The target is an EF-hand domain from Hexamita inflata.

Target sequence: MGCGGMQMESEFIEPIEVHWELRKHFQNMPQSASMVIVHLLDRNNDGHLNKAEFKSFMSIMDDINNESDVYKLLFKAMDTNNSNTIDAKELSVFFNTLKINVNPLMFGDKLNQDAFQKVIAPYMNSFVGDDFIPFADVK

Starting binder sequence: PSKRFLRNSRMFGLVYGGYKKKFDRVVDEYKDDEELLINKLMEVVEKRPRYKEYFLEFVREELQ

This is the structural model for those sequences.
């Protein structure tokens, strides 16, 4: 009977659990890249994901089938308002997280998934490192 | 230590809330000595065994 608090405790998801799910799909995903994904999902920056944020993450992971889907993962994780586009503010969060000094306005606004992939492809080594995934040919 | 390791150490502090300021301060102070930096960051997380374990795994991955 006295287990009501246990349900509340299980509503918080530790960042390492996101990493474990990512490793199921991306075998060489380093913890550092997973931390970027967690940061993109953790809107109140408290070091935990709430239940809704984790459910959204798991829905994204249901769509992931291969290594090339890392762009879909980033796109959906960054698209916080489900607009199916990435605006300059959302893109700025990604670049600032990786300490990449570029002006996101130079890439336009409201990038669809294909445009987003072309914009971030040159920076994927900063995200996942050189040994992780072949990035898509941007030309 | 590499610039990538320093960046990712700051990211560890950022993602695990409550540690951002302390991790940034330690990285700024000890950036020229990798072994000492790791030891000082370990001291920051030492009282929380789960985060200590995550930090050790992080270091292992970054230094391979």

All structures and binding effects here are model predictions, so experiments might show something different.

Do the mutations M11Y and Y16E strengthen the binder's hold on the target? No, predicted binding gets weaker. In the parent sequence, M11 rests against the target's M35 and T97, and Y16 against its P15. The variant has no reliable modelled pose. A rigid ring may crowd the first site, or a charge may suit the proline poorly, but the two effects cannot be separated.

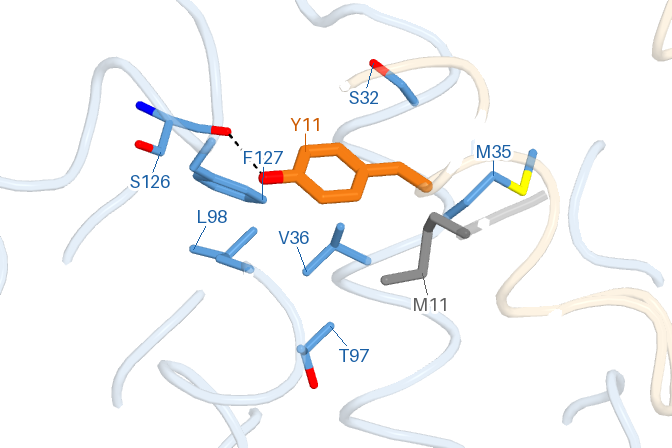
M11Y, with the old side chain in gray, the new one in orange and target residues, including M35 and T97, in blue. Each close-up shows one of several predicted models, with close polar atoms joined by dashes; the text counts only contacts that most of the models share.

Is M11I likely to strengthen binding? Yes, predicted binding improves greatly. Isoleucine keeps methionine's contacts with the target's M35 and T97, and its shorter, branched side chain may fill that spot with less flexibility to lose. Elsewhere, binder R7 gains a hydrogen bond to target S126, and binder Y51 settles against target E14. This variant becomes the parent sequence.

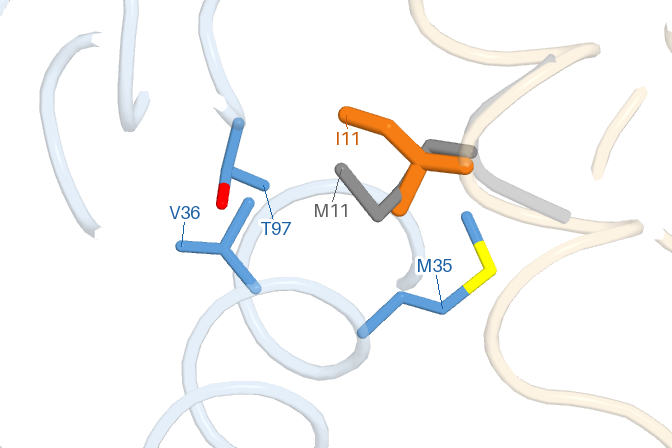
M11I beside the target's M35, V36 and T97.

True or false: Y16V with R50S would boost affinity. False; predicted affinity falls sharply. Binder Y16 lies against the target's P15 and M35 and hydrogen-bonds to Q31, whereas valine only grazes P15 and G47. Position 50 has no lasting contact before or after, but neighboring Y51 loses its hydrogen bond and packing with target E14. Either mutation could be responsible.

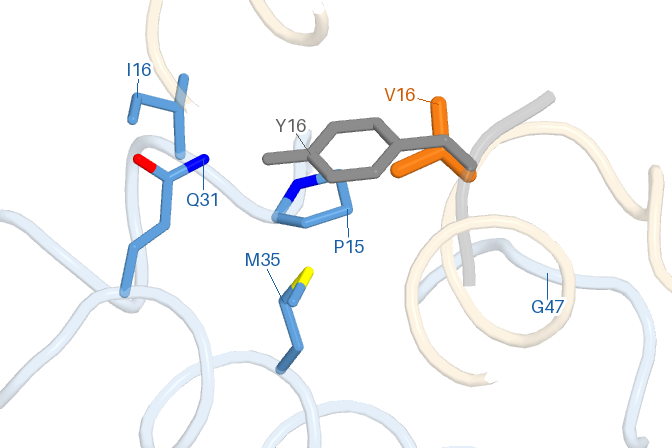
Y16V near the target's P15, Q31, M35 and G47.

Do R4E and V15F together raise, lower or preserve binding? They are predicted to lower it greatly, and the variant cannot be placed with confidence. In the parent sequence, R4 hydrogen-bonds to the backbone of target N125 and S126, and V15 nestles against target M35 and V38. Glutamate cannot donate those bonds, and phenylalanine may be too large for valine's place.

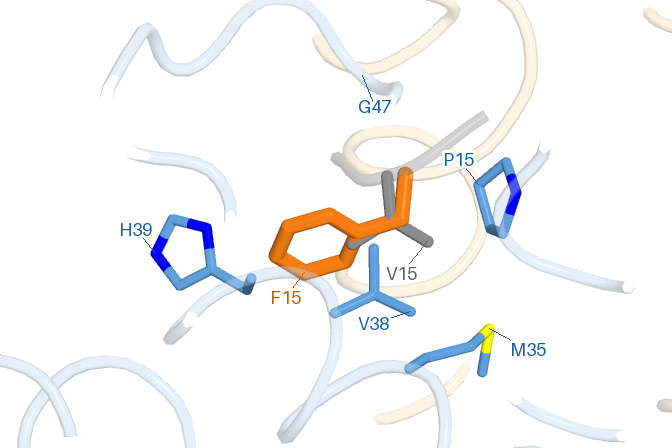
V15F laid onto the earlier design's pose, near the target's P15, M35, V38 and H39.

Suppose the parent sequence acquires R7Y and F58H: which way does binding move? Far downward, the prediction says, with no dependable pose. Binder R7 packs along target L98 and K99 and hydrogen-bonds to L98 and S126, a network tyrosine is unlikely to reproduce. Histidine also makes position 58 more polar where phenylalanine covers the target's greasy M35. Both changes are plausible liabilities.

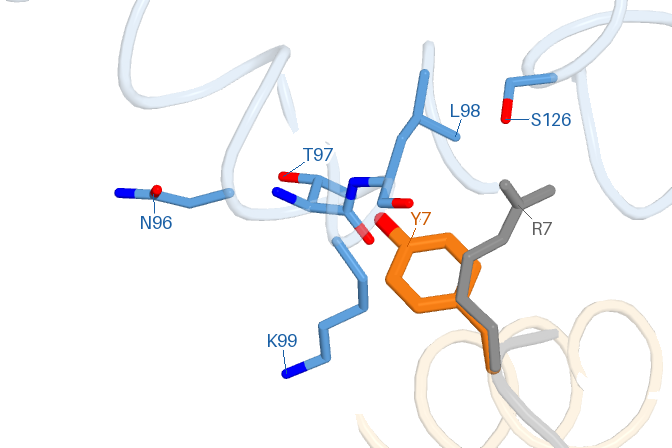
R7Y laid onto the earlier design's pose, near the target's L98, K99 and S126.

Does Y16H with K21E strengthen binding? Yes, predicted binding is stronger. Histidine, in the binder's loop, keeps the contact with target P15 but gives up M35 and Q31. Next door, binder G17 gains a backbone-to-backbone hydrogen bond with target G47, and farther off, binder E61 meets target P30. The smaller ring may let the loop settle closer, though position 21 could contribute despite having no steady contact. Both mutations are carried forward.

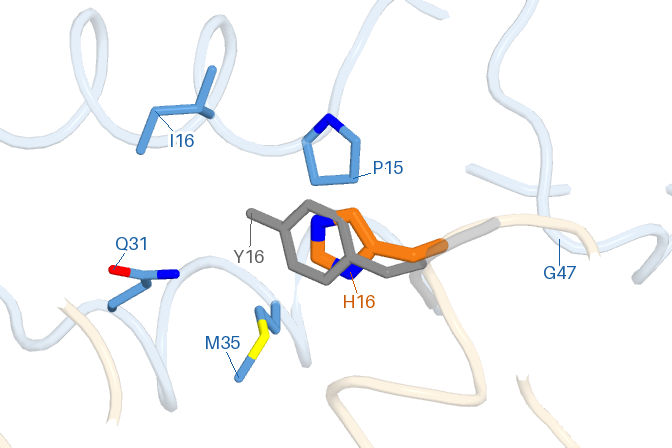
Y16H near the target's P15, Q31, M35 and G47.

Are L14K and L37I likely to strengthen binding? No, they are predicted to weaken it greatly. Like leucine, K14 lies against the target's H39, and it adds a hydrogen bond to target N45. Binder position 37, in the third helix, stays clear of the target, while binder Y51 loses its packing on target E14. An extra hydrogen bond is evidently no guarantee of a better design.

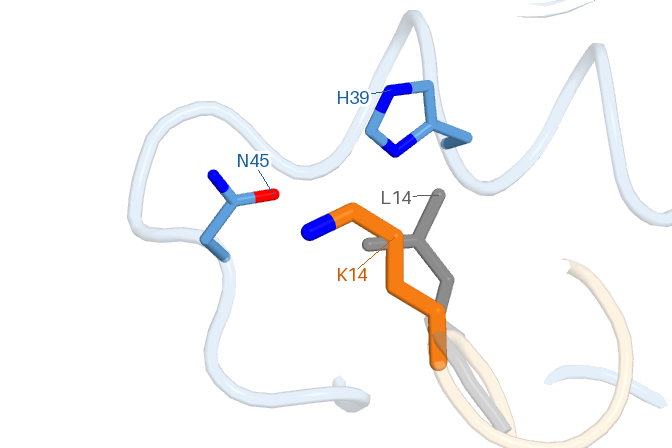
L14K beside the target's H39 and N45.

True or false: L37I alone would boost affinity. False; computed affinity goes down. Neither side chain holds a contact with the target, yet binder V15 loses its packing on target P15 and V38. Binder R50 gains a salt bridge with target E17, and binder Y54 a backbone hydrogen bond with target Q31, without making up the difference. Isoleucine's branching may shift how the binder's helices fit together.

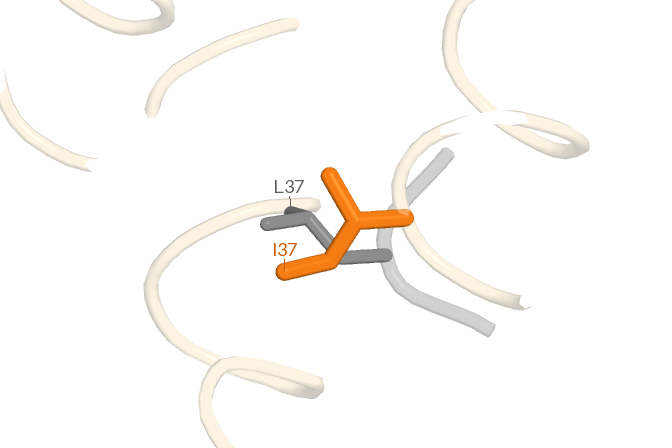
L37I, with no target residue close enough to be drawn.

Does L14K alone raise, lower or preserve binding? It lowers predicted binding by a wide margin, so it needs no help from L37I to do harm. Lysine still touches target H39, this time without the bond to N45, and binder R7 loses a hydrogen bond to target S126. The likely lesson is that a partly buried charge is a poor substitute for leucine here.

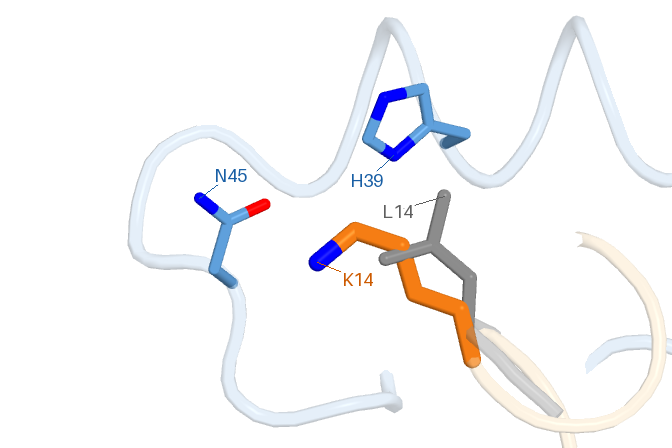
L14K beside the target's H39 and N45.

If the parent sequence takes on R10F and E62D, where does binding go? Steeply downward, in the prediction. Binder F10 packs against target K99, which arginine only brushes, but the shorter D62 loses glutamate's hydrogen bond to target S32. Binder R4 also loses its bonds to the backbone of target N125 and S126, and binder R7 its bond to that of L98. These losses probably outweigh the new packing, whichever mutation causes them.

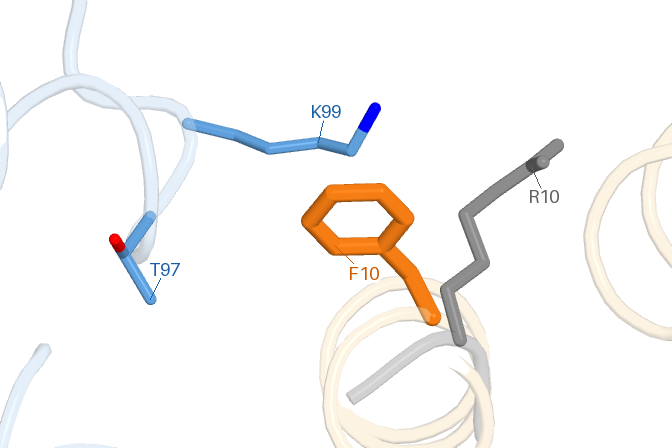
R10F near the target's T97 and K99.

Do N8G and L14F strengthen binding? No, predicted binding is much weaker, and no trustworthy pose emerges. In the parent sequence, N8 sits against target S32 and L14 against target H39. Glycine removes a side chain and tends to loosen a helix, while phenylalanine may be too bulky beside the histidine. Either could unsettle the binder's first helix.

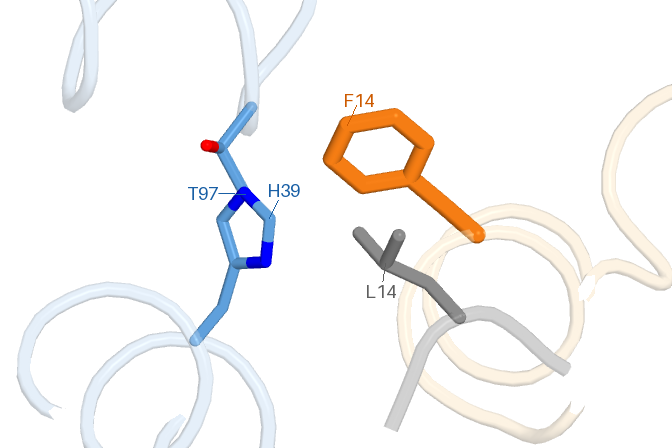
L14F near the target's H39 and T97.

Is R4N with I11E likely to strengthen binding? No, it probably weakens it greatly, and the modelled complex is too uncertain to read. Asparagine may be too short for arginine's bonds to the backbone of target N125 and S126. Glutamate would bring a charge to where isoleucine packs against target M35 and T97, which is usually costly.

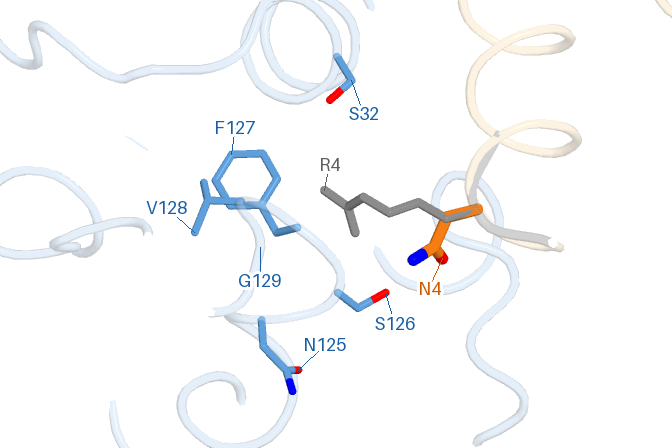
R4N laid onto the earlier design's pose, near the target's N125, S126 and F127.

True or false: E57Q would boost affinity. False; predicted affinity stays about level. Glutamate, in the binder's fourth helix, only skims target Q31, and glutamine just as lightly skims I16 and Q31. The charge seems to matter little at this edge of the interface, and the parent sequence is kept.

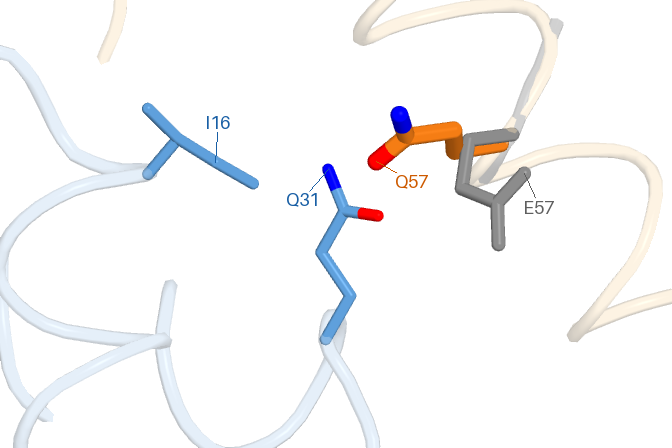
E57Q near the target's I16 and Q31.

Do V45L and E53L raise, lower or preserve binding? They raise it, according to the prediction. Neither binder position has a steady contact with the target before or after, and binder E61 even loses its packing on target P30, so the contacts do not explain the gain. Leucine favors helices and might steady the third and fourth, where these residues sit. Both mutations join the parent sequence.

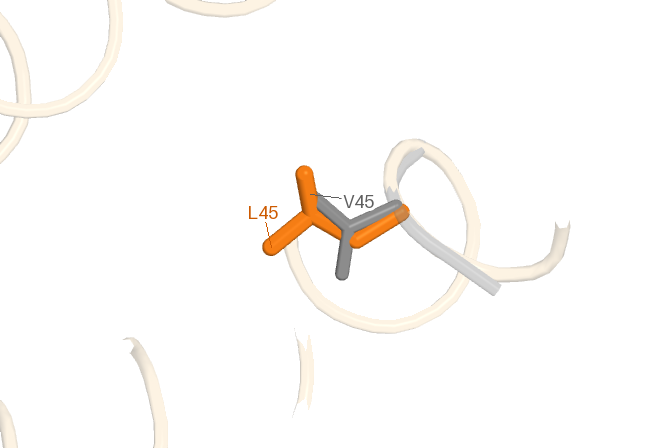
V45L, with no target residue close enough to be drawn.

Were the parent sequence to acquire E61F and E62D, which direction would binding move? Downward, most likely. Binder E61 forms a salt bridge with target R23 and a hydrogen bond to the backbone of Q31, and phenylalanine keeps neither. Binder D62 now packs against target P30 and Q31 and bonds to the backbone of Q31 and S32, in place of glutamate's bond to S32. The lost salt bridge is a reasonable suspect, though neither mutation is tested alone.

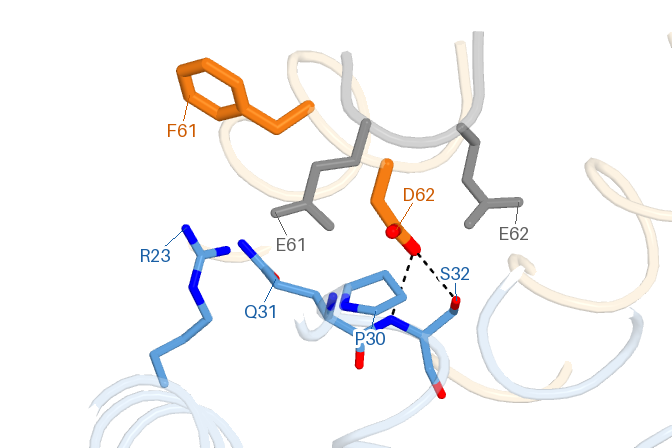
E61F and E62D near the target's R23, P30, Q31 and S32.

Does restoring two starting residues, through H16Y and L45V, strengthen binding? No, predicted binding gets much weaker. Tyrosine keeps target P15 and regains M35 and Q31, but the backbone bond between binder G17 and target G47 disappears. Position 45 still makes no lasting contact. That backbone bond may be worth more than tyrosine's extra contacts, although the loss of leucine could also matter.

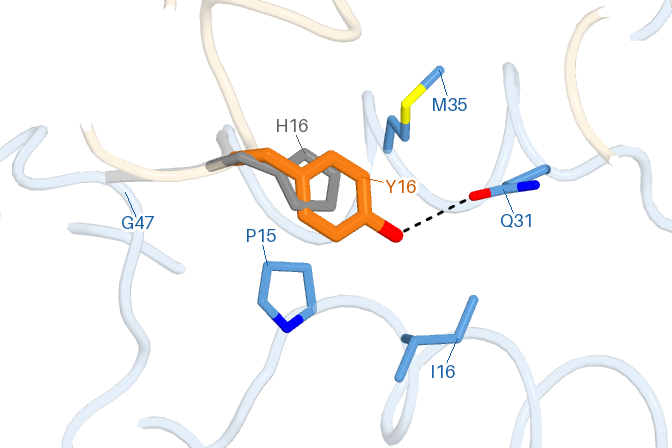
H16Y near the target's P15, Q31, M35 and G47.

The best design overall carries M11I, Y16H, K21E, V45L and E53L. It has a confidently modelled interface and is predicted to bind far better than the starting binder.

Final binder sequence: PSKRFLRNSRIFGLVHGGYKEKFDRVVDEYKDDEELLINKLMEVLEKRPRYKLYFLEFVREELQ

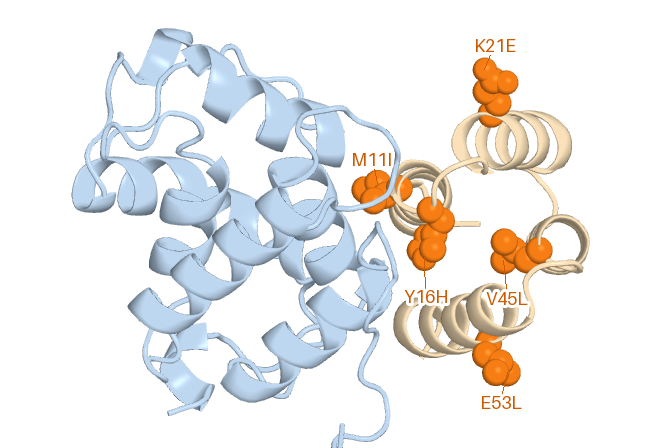
The whole final complex, with the target in pale blue, the binder in pale orange and the side chains that differ from the start as orange spheres.

So what does this target want from a binder? The predictions favor a nonpolar center around its M35, covered by binder I11, F12, V15 and F58, with binder L14 against its H39. Isoleucine at 11 is the one gain traced to a single mutation. In the binder's loop, they favor histidine at 16 against target P15, alongside a backbone bond from binder G17 to target G47.

Around that center, the favored design keeps long polar side chains. Binder R4 and R7 reach the backbone of target L98, N125 and S126, binder E61 pairs with target R23, and binder E62 bonds to target S32. Binder R48 and Y51 hold target E14. Away from the interface, the design has E21, L45 and L53, each adopted as part of a pair.

The predictions argue against lysine at binder position 14 and isoleucine at 37. Less certainly, since these come only in pairs, they also discourage aromatic rings at 11, 14 or 15, a charge at 11, and replacing the arginines at 4 and 7 or the glutamates at 61 and 62.